The target is loganic acid O-methyltransferase: MVSGGLMALLVPAVPAFWNPETEYTIPCDLNLLGSCLVDMAKKGRFSEAKVDSFNLPFYFTTPEQLKAILERSHSFNIERLEILNNPGKHTLPSVKARAAFYRAVLEGLLTDHFGSDIIDELFALYMEKLAASPVFLNPENDKSIVILAVLKRRSN

The starting minibinder is: SPDDSEVPLLPAVFKDDDGEERAAAVRINLNGEVDAVEETNGTESDRAKAARVAREQLRELLSQ

This is the structural model for those sequences.
């Protein structure tokens, strides 16, 4: 929370329109990781039910969806809602860097659910799938965005 | 829930003391204060580098 009754948030988000055949967003990266988990379950590393019960605590909206959620809450007035350039295109330039980033974000959750023994294999497979994909391999195809939302608590 | 995920983890790519490229996820507020640095097998030096990179990226992001 910021002073003066204002709150400023940076929210990773998705654009209203993008072409899933040639472009990707953060949920697409996570789905690719999910396909790695499915492949490992098919190899007998753990059950398919174990994969099905794994839930990531991330929710990605469009700017319009976020605006609607905030307006329905009735707790805040939206003072600013801006789409910012996504720096990820230039900060995750390699397959190795992208896999390392997602490992840093997710290793704790994955370990808690699947145990630590599968983590190296999982991210090796993830890097292999990223490297094999013309769409994921080109960082210019990443259409993820960041929303700056500045909110003011409603006074009653 | 949206409330729990409203502060992004910024990627930070840096070179460690051995010259190897590494990546971390940095939780940082809009004042540039770092709450957490997530990195596999990272040293305190690595975390400090990641924090500095993330602050710079945040500054660039907000300067638009």

The structures here are modeled, so every effect on binding is a prediction rather than a measurement.

Is a mutant with the binder swaps E20K and A25F likely to gain or lose affinity? It is predicted to lose affinity. On the binder's second strand, Glu20 only grazes the target's Lys96, while Ala25 rests against the target's Phe101. The mutant has no reliable pose, so any explanation is an inference: lysine may repel Lys96, and phenylalanine may be too large for a spot that alanine fills.

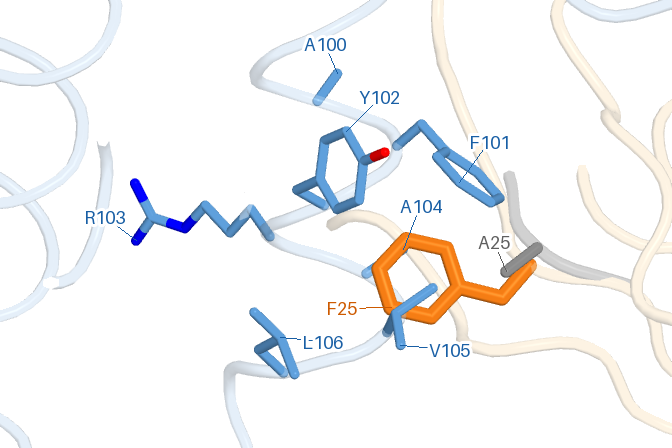
A25F is overlaid on the earlier pose near the target's Phe101 and Ala104, with the old side chain gray, the new one orange and target residues blue. Here and below, any dashes link polar atoms that lie close in one sampled model; the text goes by what most predictions agree on, which may be fewer bonds.

True or false: does the L30Q, L61K mutant bind less tightly than the current lead, still the starting design? True, it is predicted to bind less tightly. The binder's loop residue Leu30 lies against the target's Ala8 and Leu10, and its helix residue Leu61 against the target's Leu10 and Leu84. Polar side chains probably suit this greasy patch poorly, and the model cannot place the mutant with confidence.

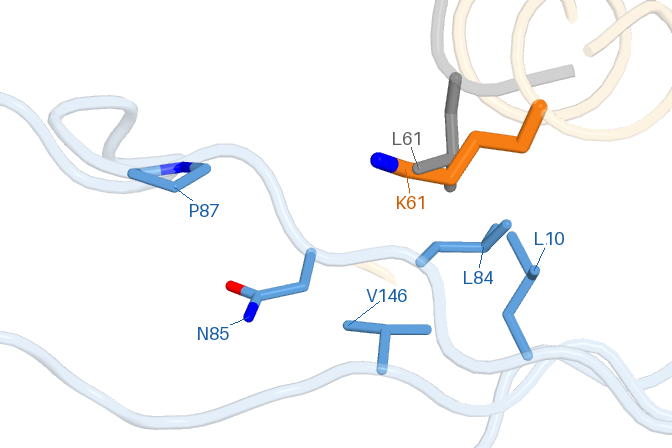
L61K is shown with the target's Leu10, Leu84 and Pro87.

Do E21S and L58K make a better, worse or equivalent binder? A worse one, by prediction, with no dependable pose. The binder's strand residue Glu21 hydrogen-bonds to the target's Ser94, which a short serine might not reach. Leu58, in the binder's helix, only brushes the target's Leu10, but a charge there could disturb the nonpolar surroundings.

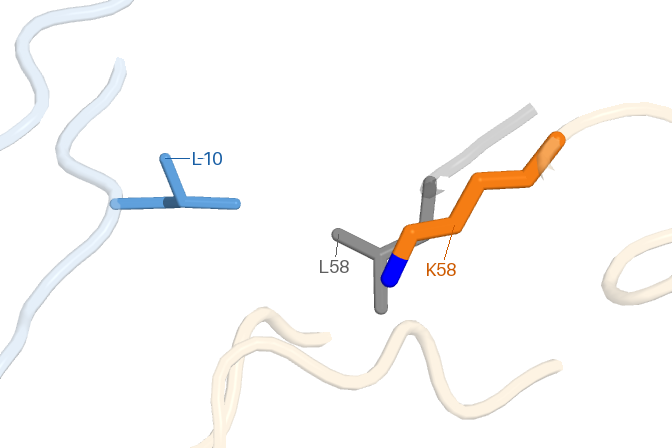
L58K is overlaid on the earlier pose beside the target's Leu10.

How do P8F and L30A affect the favorability of binding? The computed favorability goes down. Pro8, on the binder's first strand, and the binder's Leu30 both lean on the target's Leu10. One swap adds bulk and the other removes it, but they apparently do not compensate, and the docking becomes uncertain.

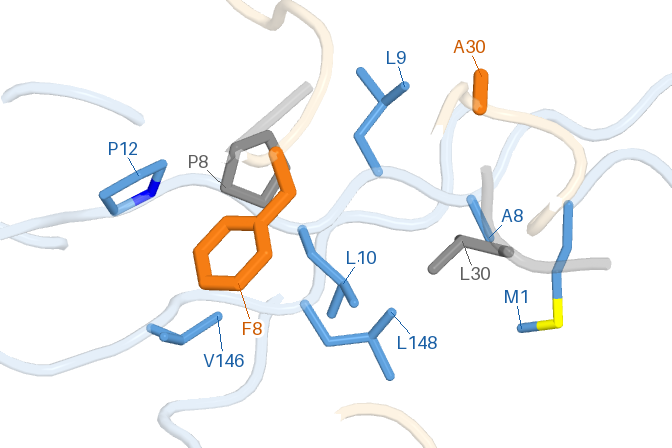
P8F and L30A are shown with the target's Ala8, Leu9 and Leu10.

Does the E6S, P11L mutant retain less affinity than the current lead? Yes, it is expected to retain less. The binder's loop residue Glu6 touches the target's Leu9, and its strand residue Pro11 nestles against the target's Leu92 and Phe101. Leucine stays hydrophobic but lacks proline's compact, rigid ring. That may matter, though no trustworthy pose emerges to show it.

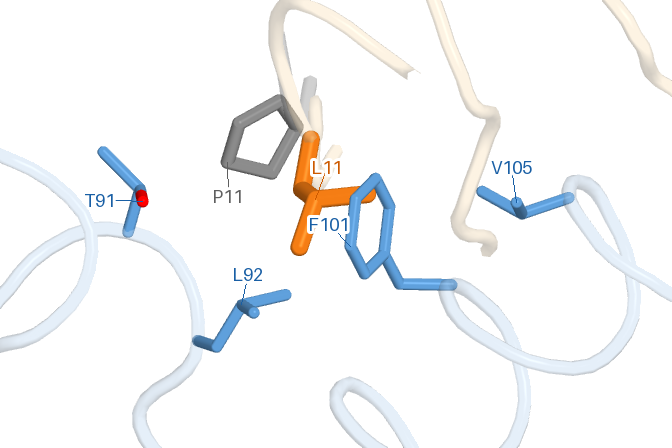
P11L is overlaid on the earlier pose near the target's Leu92 and Phe101.

Would A25F with L30W impair recognition of the target? Yes, recognition is predicted to suffer. Large aromatic rings replace the binder's Ala25, against the target's Phe101, and its Leu30, against the target's Ala8 and Leu10. The model finds no convincing arrangement, perhaps because these sites have little spare room.

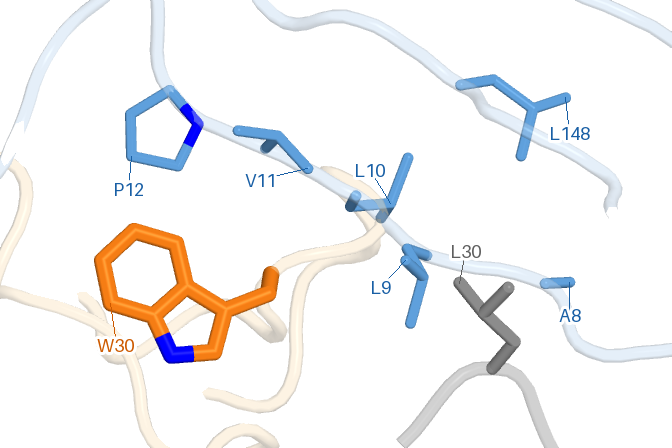
L30W is overlaid on the earlier pose near the target's Ala8 and Leu10.

Are L10I and E21K likely to raise or lower affinity? They are predicted to lower it, leaving the pose unresolved. The binder's own Leu10, on its first strand, makes only glancing contact with the target's Phe101. Lysine at binder position 21 removes the carboxylate that can accept a hydrogen bond from the target's Ser94, a plausible cost shared with the earlier serine swap.

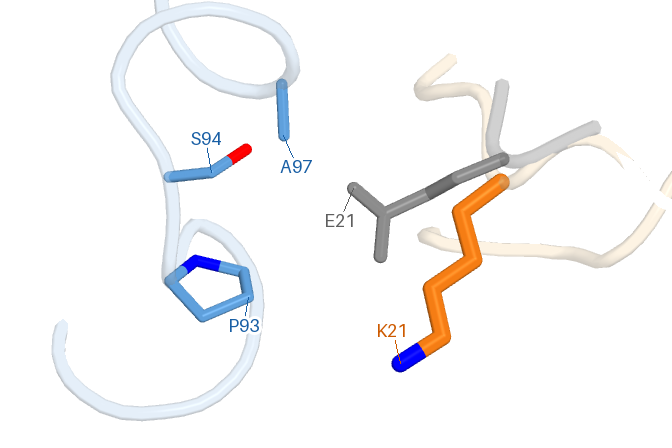
E21K is overlaid on the earlier pose near the target's Ser94 and Ala97.

Is it true that the P11Y, E39F mutant binds less tightly than the current lead? It is, according to the prediction. Tyrosine may crowd the space that the binder's Pro11 occupies against the target's Leu92 and Phe101. The binder's loop residue Glu39 scarcely reaches the target's Ala104, and without a credible pose there is no telling what phenylalanine does in its place.

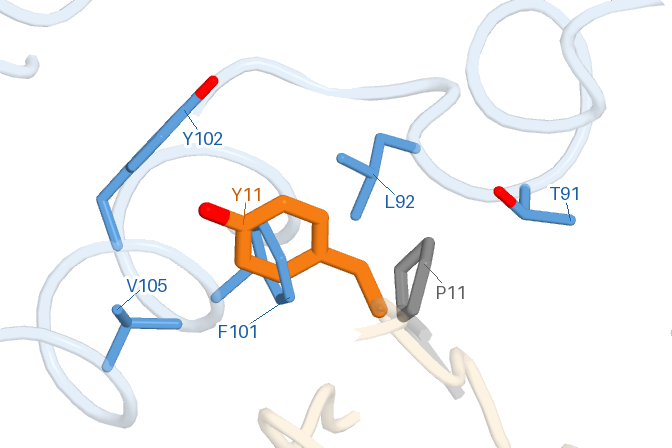
P11Y is overlaid on the earlier pose near the target's Leu92 and Phe101.

Is the V7I, L30M mutant a better binder, a worse one or an equal? It is modeled as worse, and its placement is uncertain. The binder's loop residue Val7 has no lasting target contact, while its Leu30 meets the target's Ala8 and Leu10. Methionine is also nonpolar, so leucine's branched shape may count there, although V7I could share the blame.

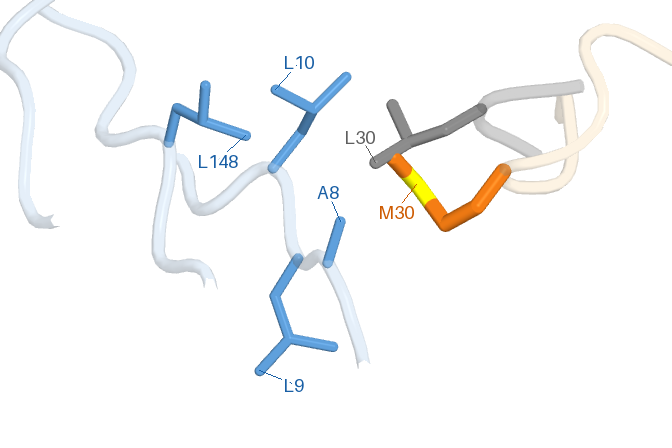
L30M is shown with the target's Ala8, Leu10 and Leu148.

What do D4S and P8T do to the favorability of binding? The computed favorability rises sharply, and this mutant becomes the current lead. In the binder's N-terminal loop, Asp4 had no stable contact, whereas Ser4 forms backbone-to-backbone hydrogen bonds with the target's strand residues Leu6 and Ala8. The binder's Thr8 keeps proline's contact with the target's Leu10 and adds a hydrogen bond to that residue's backbone. The binder's Val13 also gains contact with the target's Leu92.

Unlike proline, threonine has a backbone NH and a hydroxyl to offer, and it is well suited to strands. Together the swaps seem to let the binder's N-terminal stretch pair with the target's strand, though neither can be credited alone.

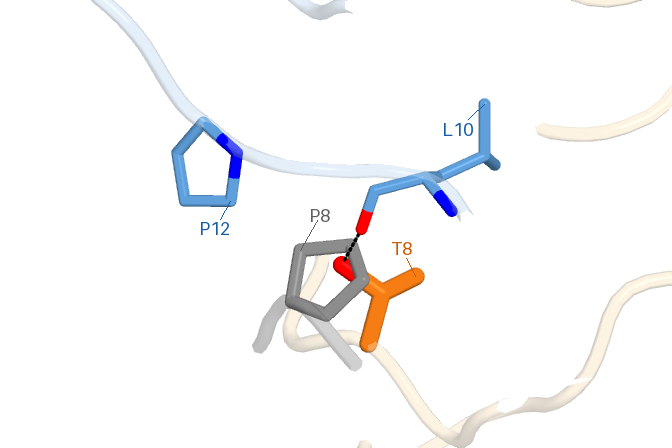
P8T is shown with the target's Leu10 and Pro12.

Does adding E20M and L61M leave less affinity than this new lead has? Yes, much less is predicted. Binder position 20 only skims the target's Lys96 with either side chain. The binder's Leu61 touches the target's Leu10, Leu84 and Pro87, while Met61 keeps Pro87 and reaches Val146 but gives up both target leucines. That looks like a poor trade.

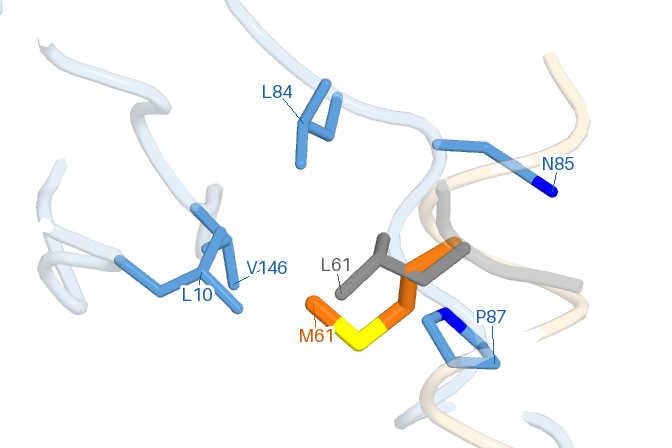
L61M is shown with the target's Leu10, Leu84, Pro87 and Val146.

Would A23L and L58M impair recognition? Yes, the predicted impairment is severe, and no firm pose remains. Ala23, on the binder's second strand, sits against Ala97 and Ala100 of a target helix. Facing alanines allow a close approach that leucine could obstruct. The binder's Leu58 has only marginal contact with the target's Leu10, so methionine's part is unclear.

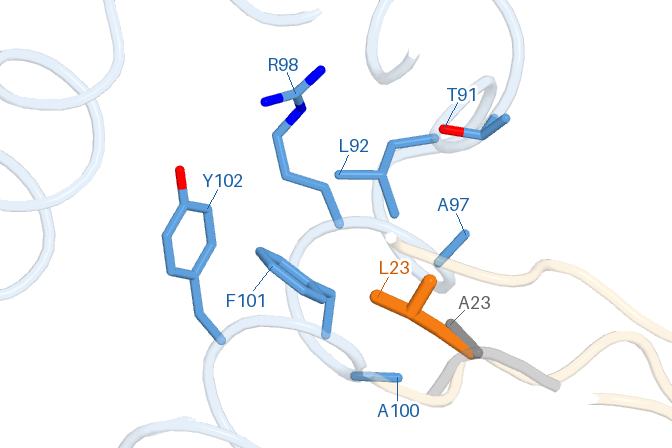
A23L is overlaid on the earlier pose near the target's Ala97, Ala100 and Phe101.

Is the E38I, L61A mutant likely to gain or lose affinity? It is predicted to lose a great deal. Glu38, on the binder's third strand, lies against the target's Ala104, and the binder's Leu61 covers the target's Leu10, Leu84 and Pro87. Alanine is probably too short to span that patch, but the mutant docks too uncertainly to separate the two effects.

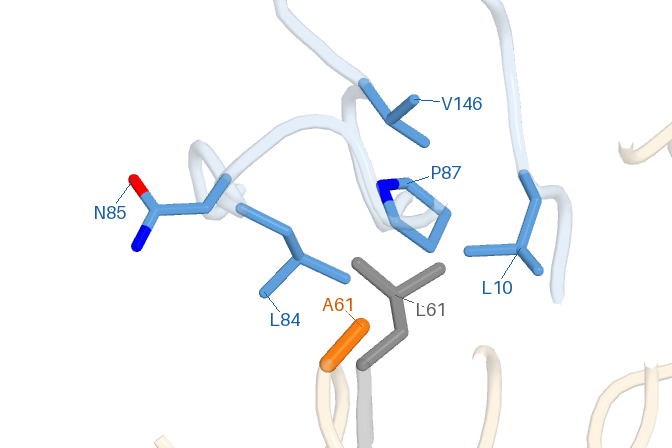
L61A is shown with the target's Leu10, Leu84 and Pro87.

True or false: do L9K and L61F loosen binding? True, predicted binding is far looser, with no settled pose. The binder's strand residue Leu9 contacts the target's Val105, an unpromising neighbor for a charged lysine. At binder position 61, a flat phenylalanine ring may fit the target's Leu10, Leu84 and Pro87 less well than leucine does.

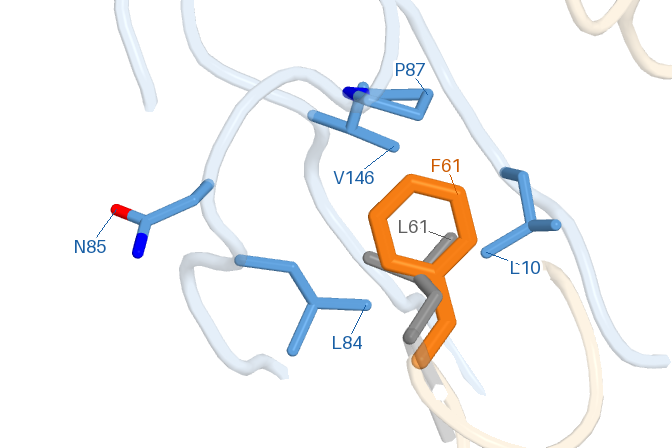
L61F is shown with the target's Leu10, Leu84 and Pro87.

Do E6R and L9M give a better, worse or equivalent binder? A far worse one is predicted. The binder's Arg6 keeps both interactions of Glu6, a backbone hydrogen bond with the target's Ala8 and contact with the target's Leu9. The binder's Met9 nearly loses the target's Val105, while its Leu30 picks up the target's Leu9. Weaker packing on Val105 may contribute, but these small shifts hardly explain so large a drop.

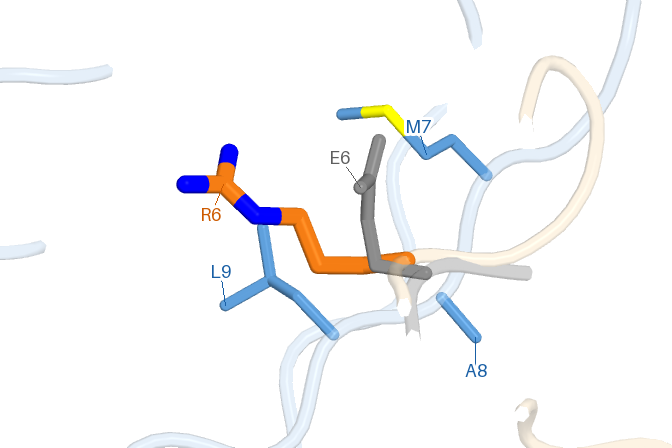
E6R is shown with the target's Met7, Ala8 and Leu9.

How does the favorability of binding respond to D3N and A25V? It falls steeply in the model, and the pose becomes unreliable. The binder's loop residue Asp3 hydrogen-bonds to the backbone of the target's Leu6, an arrangement that neutral asparagine might weaken. Valine at binder position 25, like phenylalanine before it, may be too bulky against the target's Phe101.

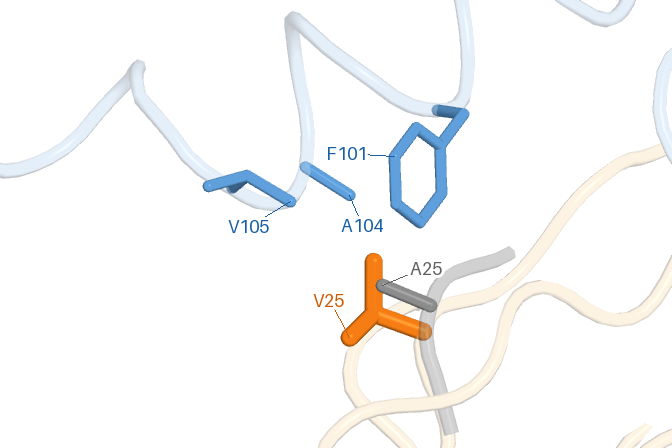
A25V is shown with the target's Phe101, Ala104 and Val105.

Does the R27W, S63A mutant retain less affinity than the current lead? No, it is predicted to hold more, and both swaps are carried forward. Neither position 27, on the binder's second strand, nor position 63, in its helix, contacts the target consistently before or after. Elsewhere, the binder's Leu9 gains the target's Phe101 and its Val13 gains the target's Ala97, while its Glu38 eases away from the target's Ala104. The effect may be indirect, since alanine favors helices, but the contacts do not establish a cause.

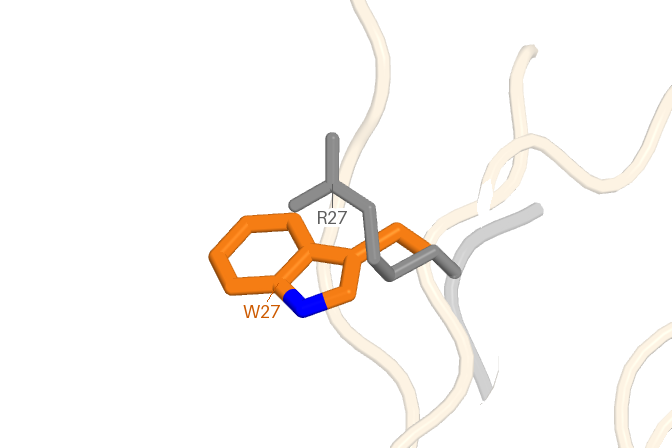
R27W is shown with no target residue close enough to be drawn.

Would E6A and E38N impair recognition? No, recognition is predicted to improve, and this mutant becomes the current lead. The binder's Ala6 gives up contact with the target's Leu9 but keeps the backbone hydrogen bond with the target's Ala8, which needs no long side chain. The binder's Glu38 was near the target's Ala104 and Val105, whereas Asn38 just brushes Ala104, and the binder's Ala25 now presses on Ala104. Shedding two negative charges beside nonpolar surfaces may help, though the swaps' shares are unknown.

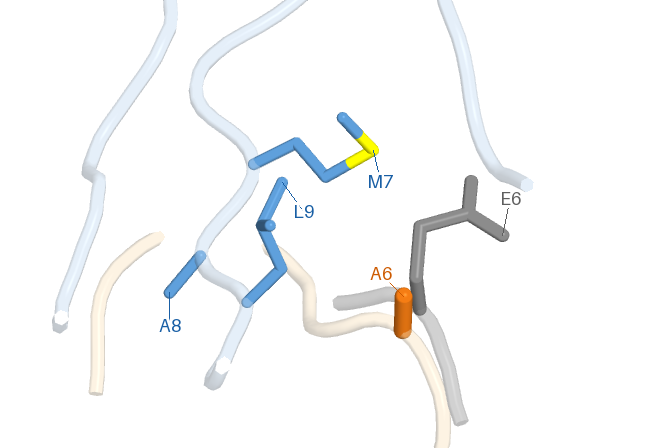
E6A is shown with the target's Met7, Ala8 and Leu9.

Are S4D and L61I likely to add affinity or cost it? They are predicted to cost it, so the current lead stays. With aspartate back at binder position 4, the backbone hydrogen bonds with the target's Leu6 and Ala8 disappear. The binder's Pro2 also loses those two residues, and its Asp3 loses a hydrogen bond to Leu6. The binder's Ile61 keeps the target's Leu10 but trades Leu84 for Pro87, while its Leu62 gains the target's Leu148. The loosened N-terminus supports a role for Ser4, although isoleucine may contribute to the loss.

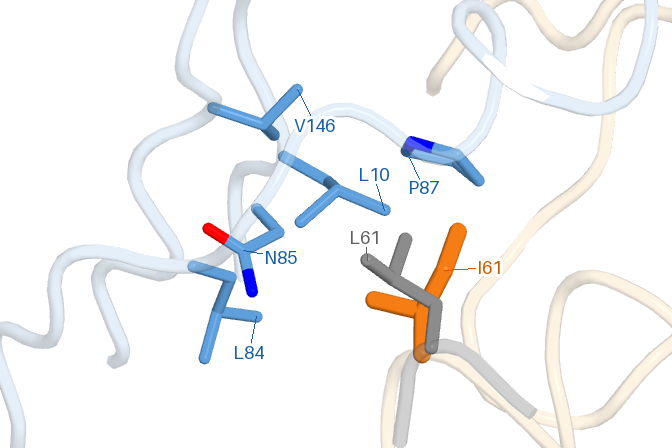
L61I is shown with the target's Leu10, Leu84 and Pro87.

The best design overall carries D4S, E6A, P8T, R27W, E38N and S63A, and is predicted to bind far better than the start, with a confidently modeled interface: SPDSSAVTLLPAVFKDDDGEERAAAVWINLNGEVDAVNETNGTESDRAKAARVAREQLRELLAQ

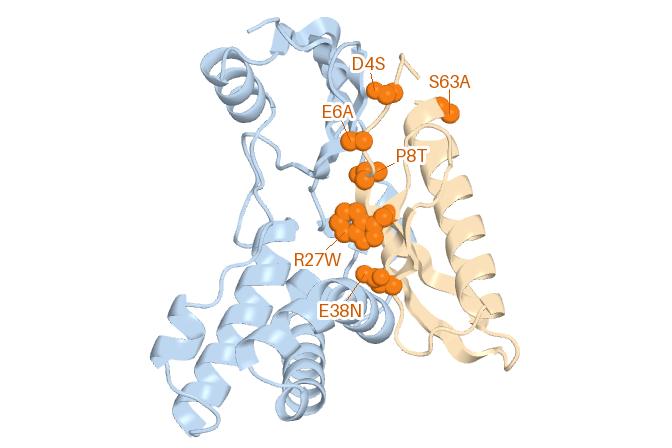
The final complex has the target in pale blue and the binder in pale orange, with side chains that differ from the start as orange spheres.

What does this target want from a binder? The predictions favor an N-terminal stretch that hydrogen-bonds to the target's backbone at Leu6, Ala8 and Leu10, using the binder's Asp3, Ser4, Ala6 and Thr8. They favor leucine at binder positions 30 and 61, covering the target's Leu10 and, from position 61, Leu84. Around the target's Phe101, they favor the binder's nonpolar Leu9 and Pro11, with small alanines at binder positions 23 and 25 close against the helix. The binder's Glu21 supplies a hydrogen bond to the target's Ser94, its Gln57 rests on the target's Thr91, and its Gln64 bonds to the backbone of the target's Asn85.

The predictions disfavor aspartate at binder position 4, added bulk at 11, 23 and 25, loss of the glutamate at 21, and replacement of the leucines at 9, 30 and 61, even with other hydrophobic residues. Because every mutant combines two swaps, these preferences are inferred from pairs, and they are best supported where several replacements point the same way.